The target is acylphosphatase from a Chlamydiota bacterium.

Target sequence: MGGRLYLNKFSEEIQGSLILIGSSMLELHATVHGRVHAIGFRATTCSFAQQMSLKGLVRNKMDGSVEIIAQGKKELLEKLIDKLKSAFDQIEDIEIKYAEPKTSYEGFSISL

Starting antibody Fv, with the heavy chain (HC) and light chain (LC) each numbered sequentially: VH: EVQLVESGGGLVQPGGSLRLSCAASGFTFSVYDIHWVRQAPGKGLEWVGWIETDSGKTDYADSVKGRFTISADTSKNTAYLQMNSLRAEDTAVYYCARKSILDLYWGQGTLVTVSS VL: DIQMTQSPSSLSASVGDRVTITCRASQDVRSFLAWYQQKPGKAPKLLIYSASKLESGVPSRFSGSGSGTDFTLTISSLQPEDFATYYCQQNYKKPYTFGQGTKVEIK

Predicted starting complex, target first:
Amino acid sequence: MGGRLYLNKFSEEIQGSLILIGSSMLELHATVHGRVHAIGFRATTCSFAQQMSLKGLVRNKMDGSVEIIAQGKKELLEKLIDKLKSAFDQIEDIEIKYAEPKTSYEGFSISL
Amino acid sequence: EVQLVESGGGLVQPGGSLRLSCAASGFTFSVYDIHWVRQAPGKGLEWVGWIETDSGKTDYADSVKGRFTISADTSKNTAYLQMNSLRAEDTAVYYCARKSILDLYWGQGTLVTVSS
Amino acid sequence: DIQMTQSPSSLSASVGDRVTITCRASQDVRSFLAWYQQKPGKAPKLLIYSASKLESGVPSRFSGSGSGTDFTLTISSLQPEDFATYYCQQNYKKPYTFGQGTKVEIK
Repeated sequence: MGGRLYLNKFSEEIQGSLILIGSSMLELHATVHGRVHAIGFRATTCSFAQQMSLKGLVRNKMDGSVEIIAQGKKELLEKLIDKLKSAFDQIEDIEIKYAEPKTSYEGFSISL
Repeated sequence: EVQLVESGGGLVQPGGSLRLSCAASGFTFSVYDIHWVRQAPGKGLEWVGWIETDSGKTDYADSVKGRFTISADTSKNTAYLQMNSLRAEDTAVYYCARKSILDLYWGQGTLVTVSS
Repeated sequence: DIQMTQSPSSLSASVGDRVTITCRASQDVRSFLAWYQQKPGKAPKLLIYSASKLESGVPSRFSGSGSGTDFTLTISSLQPEDFATYYCQQNYKKPYTFGQGTKVEIK
């Protein structure tokens, strides 16, 4: 049943994307610091992002941090980070940068 | 522009009830949590409670649990604070605030006075 | 609950002075500390979030530092519009508690 049913919303999102091309579609780059490996952080990030129809990836970094790249409306990108901060007491700091979207993602996944 | 406008404040007797409204505009209401914060005259700020506008989930400070109820109507972009069994120590300016990632965006406040 | 203690509770200063206000948390709040400015009859206004990050549109004379339990707000050169009450707030764990405030008055 899975991904194709969720991708029927794809045609509605394309119309929404056309409306948003001249608006607030952004790419979030977040680096999450703390004891954030091996605690379900990436899985939870992926779940929240998919529920919000955000695209991008989450991955562990060699220095112990977690990187999030997410594309969508700024309000939803803010909500994603707020939900993660509320869900994980182990987060010590979050570095956030916004940029214009450059890479096309098919959905939201765990990378590397 | 983000705007939050509180209303419904006034004078009420101890033991009485009052309902405050928080009308939101300039942002997608169902995306953000709404928080209530109060400030007694000449005192500091005290967190009262919050609601997740999408799920209806709420939580409250111990000082108001069982007496206050927070709700939201997403069709009206409005959050509510129902205050029951009011006491003199509930006298305060009540602010609603939109919770952002690490901070709060505030309304202008509405005064509630609980007095005989 | 995490208690937030500000120091001093009030201070008097002149335009051009450097002002520092401290905030101590009863527990480690990581970097999740905000600073607000409040003028009489007005809602609080965000100045600093995440301990040290300046909110958009806030003058660069405001800065924040610290992590864990000890935090500082600094105004490098006090301006007439900066006479107000300042609050810290931890955003680490609910309830998101506030310091008792620091009133900055004109000398």

All structures and binding effects here are computed, and experiments could show something different.

The first mutant combines HC Asp54Leu with LC Phe32Tyr/Tyr92Ile. In the starting design, HC Asp54 forms a salt bridge with target Lys79, LC Phe32 rests against target Lys85, Ile91 and Glu92, and LC Tyr92 hydrogen-bonds to the backbone of target Asp89. The combination is predicted to destabilize the complex severely. No reliable bound structure emerges, so the cause is unclear, though the new aliphatic side chains could not make either polar contact. The starting sequence remains the working design.

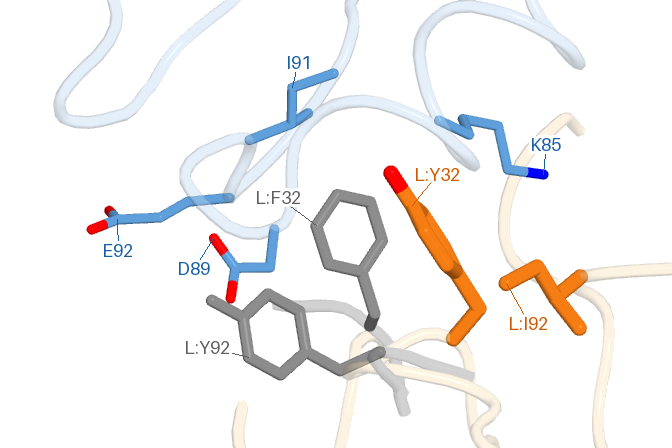
LC Phe32Tyr/Tyr92Ile beside target Lys85, Asp89, Ile91 and Glu92, with old side chains gray, new ones orange and target residues blue. These views use one predicted model apiece and draw its polar contacts as dashes; the discussion ignores those that don't recur across predictions.

Next comes HC Val31Ile with LC Arg30Lys/Lys53Arg. HC Val31 touches target Glu75, Leu76 and Lys79. LC Arg30 lies against target Glu92 and hydrogen-bonds to the Asp89 backbone, while LC Lys53 pairs with target Asp93 and bonds to the Ile94 backbone. Predicted affinity is higher, and this becomes the working design. HC Ile31 keeps its packing and adds a hydrogen bond from its backbone to target Lys79, LC Lys30 loses the bond to target Asp89, and LC Arg53 retains lysine's partners. A fuller fit against the helix or arginine's broader charged group could contribute, but neither is isolated here.

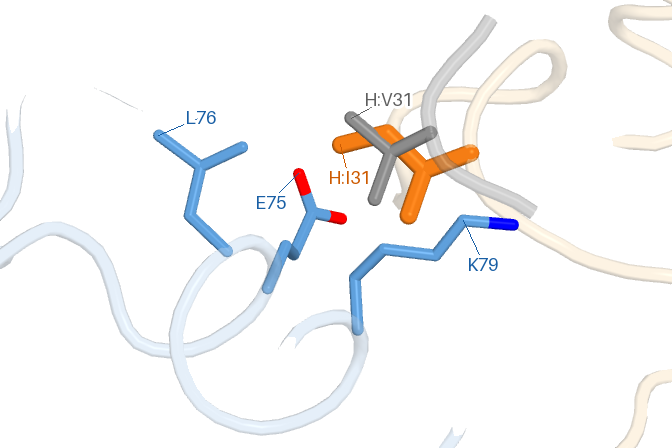
HC Val31Ile beside target Glu75, Leu76 and Lys79.

HC Thr28Arg replaces a threonine that hydrogen-bonds to target Glu75 through both backbone and side chain. The mutation is expected to hurt and is dropped. Only the backbone bond survives, and arginine forms no salt bridge in return. A short hydroxyl side chain probably meets this glutamate more easily than a long cation does.

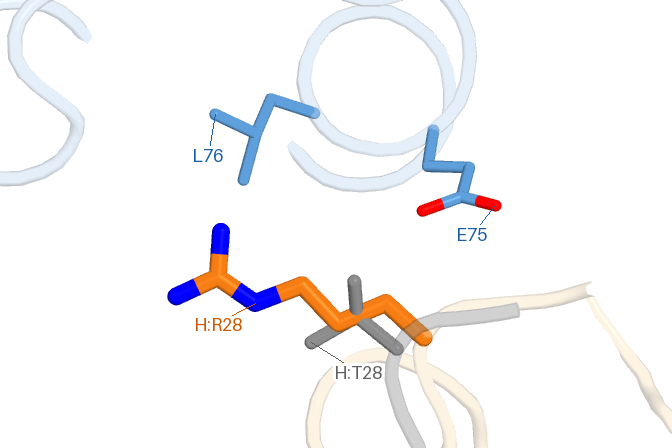
HC Thr28Arg near target Glu75 and Leu76, with the old binder overlaid on the new pose.

HC Ile31Asp with LC Phe32Trp/Arg53Lys alters both chains. HC Ile31 sits on target Glu75, Leu76 and Lys79, LC Phe32 on target Lys85, Ile91, Glu92 and Ile94, and LC Arg53 engages target Asp93 and Ile94. Predicted affinity is far lower, so the set is discarded. There is no dependable pose to inspect, but a carboxylate near target Glu75 and an oversized ring are both plausible problems.

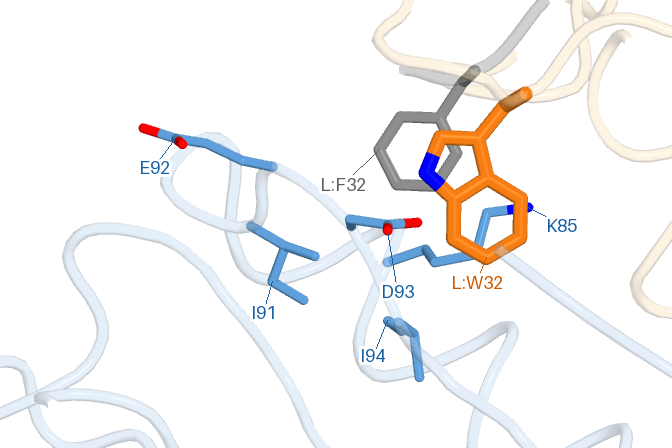
LC Phe32Trp among target Lys85, Ile91, Glu92, Asp93 and Ile94.

LC Phe32Asp changes only the ring lying against target Lys85, Ile91, Glu92 and Ile94. It is predicted to be very harmful, and phenylalanine stays. The binder can no longer be placed with confidence. Although aspartate could in principle pair with target Lys85, this patch likely needs nonpolar contact, and the target's Glu92 may repel another acid.

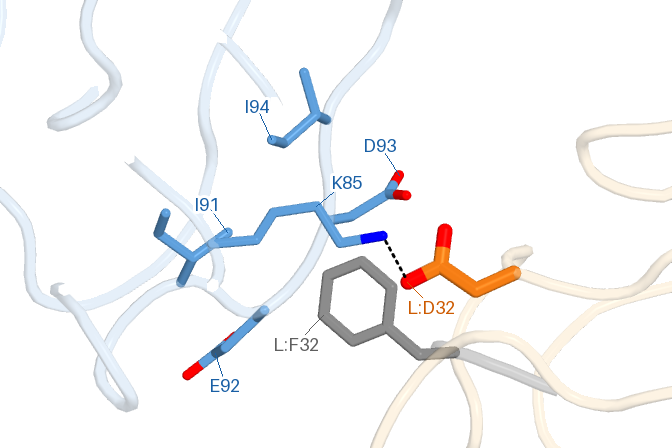
LC Phe32Asp among target Lys85, Ile91, Glu92, Asp93 and Ile94.

LC Ser31Val replaces a serine that hydrogen-bonds to target Asp93 and the Glu92 backbone, and also packs against Asp93. This is predicted to improve binding and enters the working design. Valine keeps the packing without those hydrogen bonds, while the HC Ile101 backbone gains a bond to target Asp82. That distant adjustment may compensate, since the local contacts alone don't explain the gain.

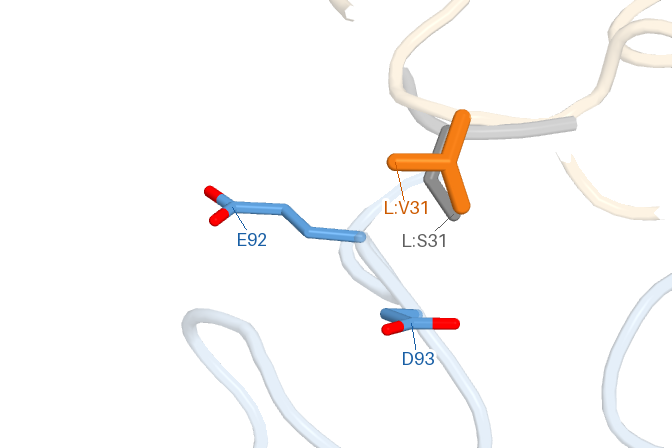
LC Ser31Val next to target Glu92 and Asp93.

HC Leu102Glu puts a charge where leucine contacts target Ile96 and Tyr98. It is predicted to impair binding and is not kept. Glutamate only grazes target Ile96, and the bond from HC Ile101 to target Asp82 disappears. Like-charge contacts also rearrange, but the simplest explanation is lost cover for a hydrophobic patch on the strand.

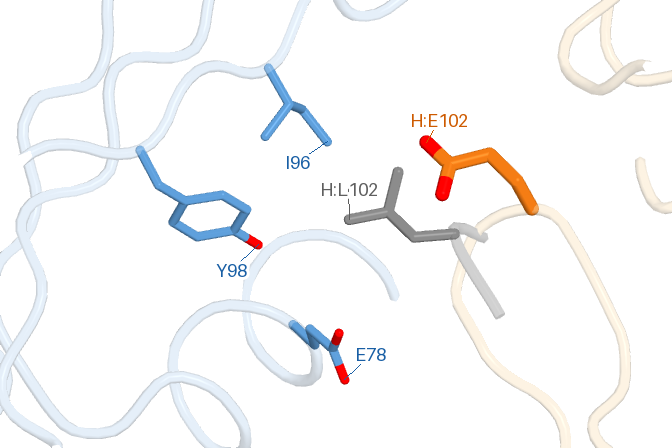
HC Leu102Glu with target Glu78, Ile96 and Tyr98.

HC Ile31Asp and LC Phe32Trp now appear with LC Arg53 left in place. The isoleucine contacts target Glu75, Leu76 and Lys79, and the phenylalanine target Lys85, Ile91 and Glu92. The pair is expected to hurt badly and is rejected. Again no credible pose results, so these mutations need no change at LC 53 to disrupt the model, although their separate effects remain unknown.

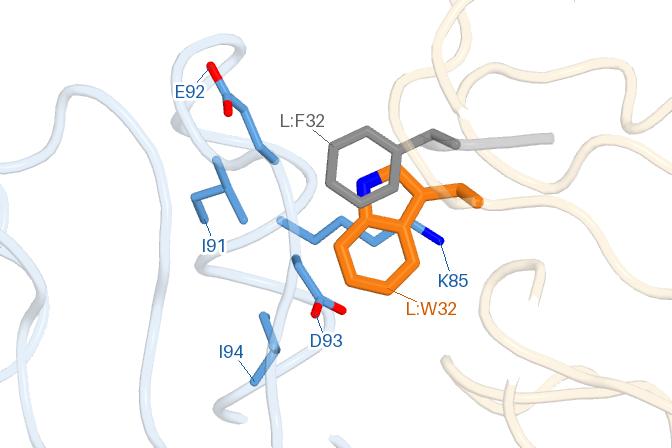
LC Phe32Trp facing target Lys85 and Ile91 through Ile94.

In HC Phe27Trp/Ser100Thr with LC Phe32Leu, the HC sites are marginal contacts: HC Phe27 brushes target Glu75, and HC Ser100 target Glu78 and Asp82. LC Phe32 still packs against target Lys85, Ile91 and Glu92. Predicted affinity is much lower, and the working design stands. With no trustworthy structure, loss of the flat LC ring is a reasonable suspect, but the HC mutations could also distort their loops.

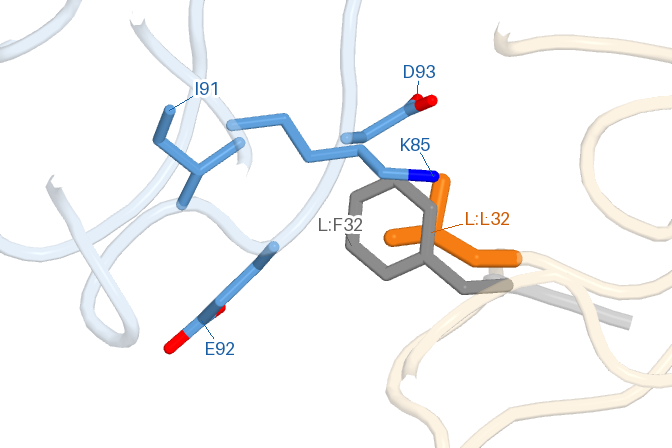
LC Phe32Leu with target Lys85, Ile91, Glu92 and Asp93.

LC Arg53Lys, on its own, swaps the cation that forms a salt bridge with target Asp93. It is predicted to destabilize the complex strongly, so arginine stays. Lysine makes only glancing contact with target Asp93 and Ile94, and HC Ile101 loses its bond to target Asp82. Charge alone seems insufficient, with arginine's reach and hydrogen-bonding geometry probably mattering too.

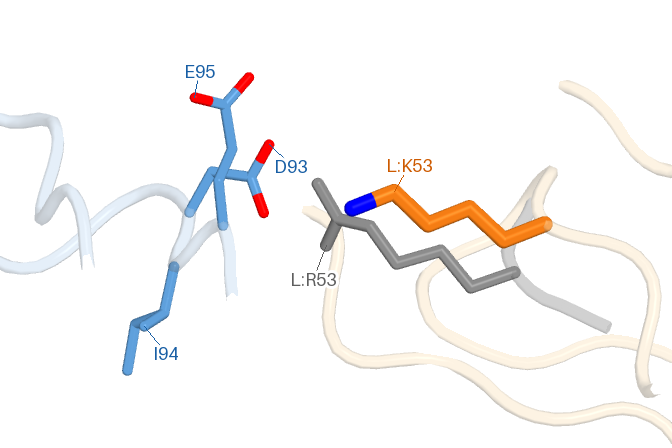
LC Arg53Lys beside target Asp93, Ile94 and Glu95.

HC Tyr32Phe comes paired with the reversion LC Val31Ser. The tyrosine leans on target Glu75 and hydrogen-bonds to Glu78, and the valine touches target Asp93. Together they are predicted to stabilize the complex, and both are carried forward. In a shifted pose, HC Phe32 still touches target Glu75, and LC Ser31 recovers its hydrogen bonds. Target Glu78 gains a salt bridge with HC Arg98 and packing from HC Ile101, while HC Ile31 loses its packing. Removing the tyrosine hydroxyl may free that glutamate for a charged partner, though neither mutation can be credited alone.

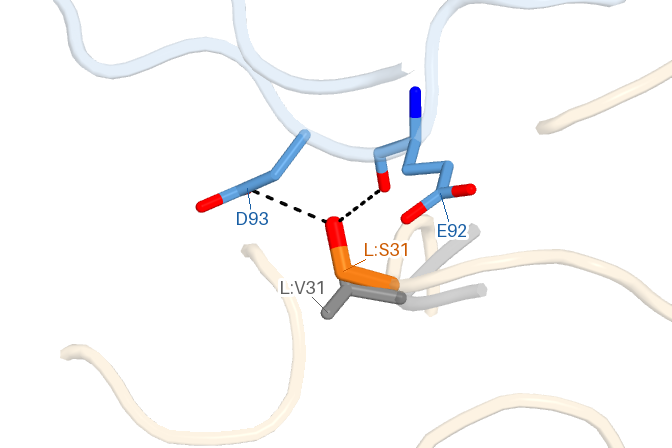
LC Val31Ser next to target Glu92 and Asp93.

LC Arg53Lys recurs in this new setting, where arginine forms salt bridges with target Asp93 and Glu95 and packs against the latter. The swap is predicted to be harmful and is dropped. The pose moves, and lysine holds target Asp93 and bonds to the Ile94 backbone but misses Glu95. Arginine appears better able to span the neighboring acids.

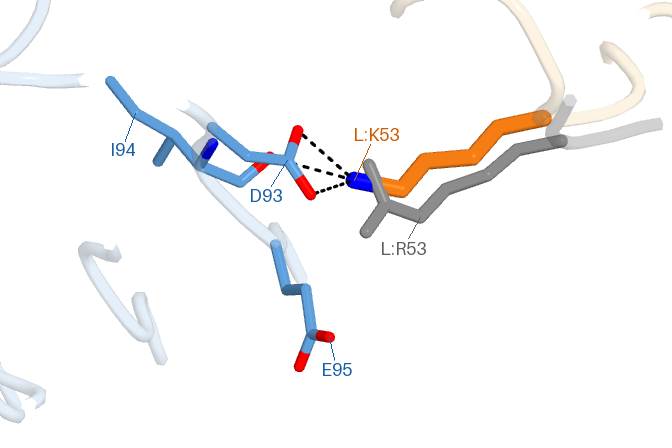
LC Arg53Lys along target Asp93, Ile94 and Glu95.

HC Ile31Leu/Arg98Ser/Tyr105Gly changes residues facing the target helix. The HC Ile31 backbone bonds to target Lys79, while target Glu78 receives a salt bridge from HC Arg98 and both a hydrogen bond and packing from HC Tyr105. This mutant is predicted to impair binding greatly and is set aside. Its pose is unresolved, but serine and glycine are probably too small to replace the contacts around target Glu78.

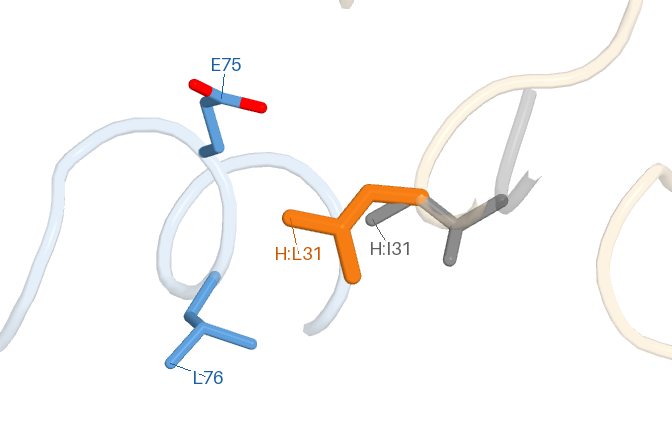
HC Ile31Leu near target Glu75 and Leu76.

HC Leu104Ile alters a residue with no consistent target contact. It is predicted to be harmless but to bring no clear gain, so leucine stays. Isoleucine makes no lasting contact either. As the pose shifts, HC Ile101 trades target Glu78 and Ile81 for Asp82 and Lys85, and HC Leu102 picks up target Ile96, changes that may roughly cancel.

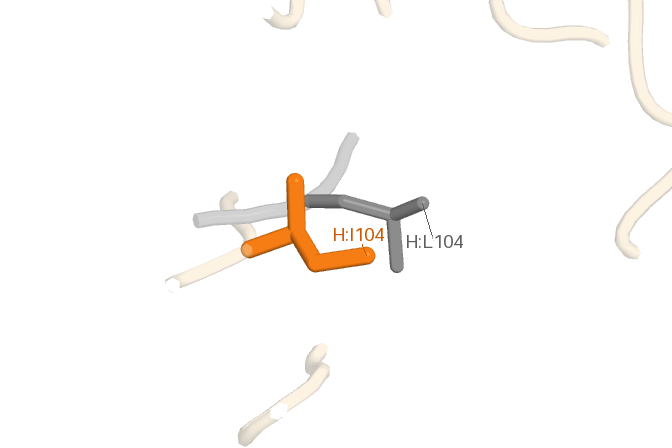
HC Leu104Ile, with no target residue close enough to draw.

HC Phe32Tyr/Ile101Thr is combined with LC Tyr96Val. HC Phe32 touches target Glu75, HC Ile101 nestles against target Glu78, Ile81 and Ile96, and LC Tyr96 just reaches target Asp82. Predicted affinity falls sharply, and none of the mutations is kept. In the altered pose, HC Thr101 hydrogen-bonds to target Asp82 but lacks isoleucine's packing, and LC Val96 has no stable contact. HC Tyr32 bonds to target Glu78 again, while HC Arg98 and HC Tyr105 lose their bonds to it. Lost hydrophobic contact and competition for that glutamate could both contribute.

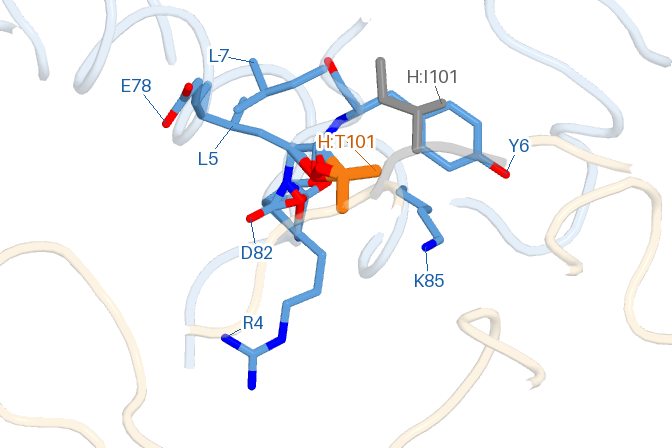
HC Ile101Thr with target residues including Tyr6, Glu78, Asp82 and Lys85.

Another mutant joins HC Phe27Tyr with LC Arg53Leu/Tyr92Leu. HC Phe27 and LC Tyr92 lightly touch target Glu75 and Asp89, respectively, while LC Arg53 bridges target Asp93 and Glu95. The set is expected to hurt a great deal, leaving the working design unchanged. The binder shifts and HC Tyr27 packs against target Glu75, but neither leucine holds a contact, and LC Lys93 loses its salt bridge to target Asp89. The lost LC charge pairs likely outweigh the extra HC packing.

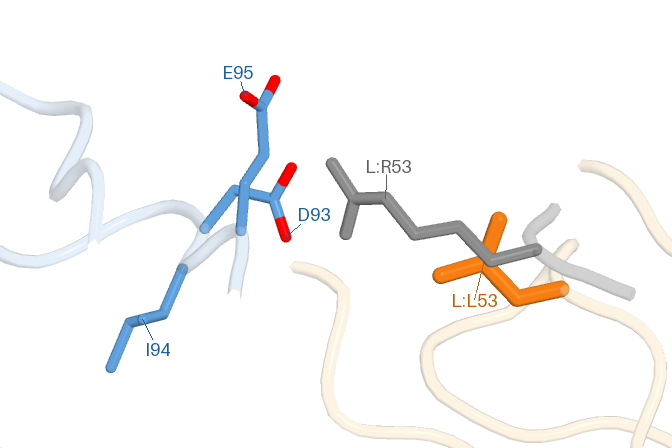
LC Arg53Leu beside target Asp93, Ile94 and Glu95.

HC Phe32Tyr/Ile101Leu with LC Arg53Lys makes a conservative swap at each site. HC Phe32 contacts target Glu75, HC Ile101 target Glu78, Ile81 and Ile96, and LC Arg53 target Asp93 and Glu95. The combination is predicted to be highly harmful and is rejected. No convincing pose is available to explain it. Lysine at LC 53 is already unfavorable alone, so whether HC 101 tolerates leucine stays open.

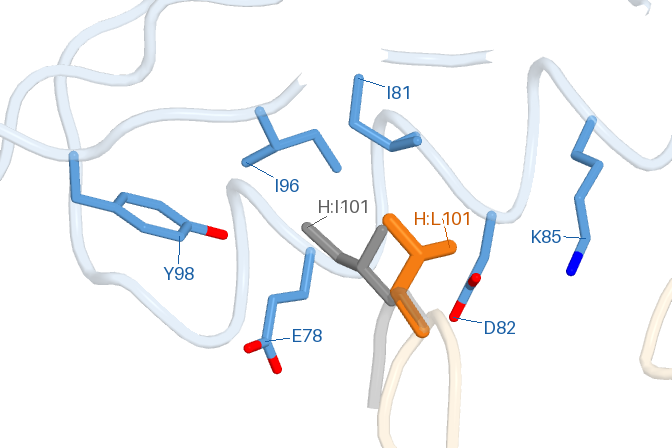
HC Ile101Leu among target Glu78, Ile81, Asp82, Lys85, Ile96 and Tyr98.

The best design overall carries HC Val31Ile/Tyr32Phe and LC Arg30Lys/Lys53Arg. Its predicted affinity is far higher than that of the starting design, with moderate confidence in the modelled interface.

Final sequence: VH: EVQLVESGGGLVQPGGSLRLSCAASGFTFSIFDIHWVRQAPGKGLEWVGWIETDSGKTDYADSVKGRFTISADTSKNTAYLQMNSLRAEDTAVYYCARKSILDLYWGQGTLVTVSS VL: DIQMTQSPSSLSASVGDRVTITCRASQDVKSFLAWYQQKPGKAPKLLIYSASRLESGVPSRFSGSGSGTDFTLTISSLQPEDFATYYCQQNYKKPYTFGQGTKVEIK

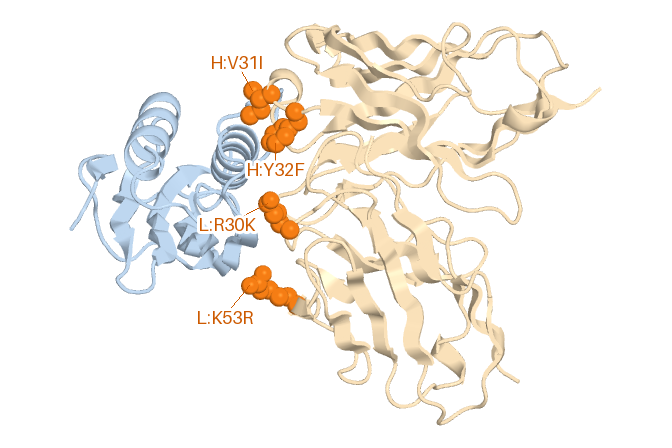
The whole final complex, with the target pale blue, the binder pale orange and side chains that differ from the start as orange spheres.

The predictions favor a binder that grips both the target helix around Glu75 to Lys85 and the strand from Glu92 to Ile96. On the strand side, the clearest preferences are arginine at LC 53, spanning target Asp93 and Glu95, and phenylalanine at LC 32, covering target Lys85 and Ile91 through Ile94. Every mutant replacing that ring fares much worse, although only aspartate is tested alone. LC Lys93 adds a charge pair with target Asp89, and LC 31 can accommodate serine or valine.

On the helix side, the favored arrangement has a short hydrogen-bonding side chain at HC 28 for target Glu75, isoleucine at HC 31 and phenylalanine at HC 32, with HC Arg98 and HC Tyr105 holding target Glu78. Hydrophobic residues at HC 101 and HC 102 suit the surface around target Ile81, Ile96 and Tyr98. Apart from HC 28 and HC 102, these preferences rest on combined mutations and are less certain. The predictions argue against putting acids on the nonpolar contacts, stripping away the partners of the target's carboxylates, or assuming that lysine can stand in for arginine at LC 53.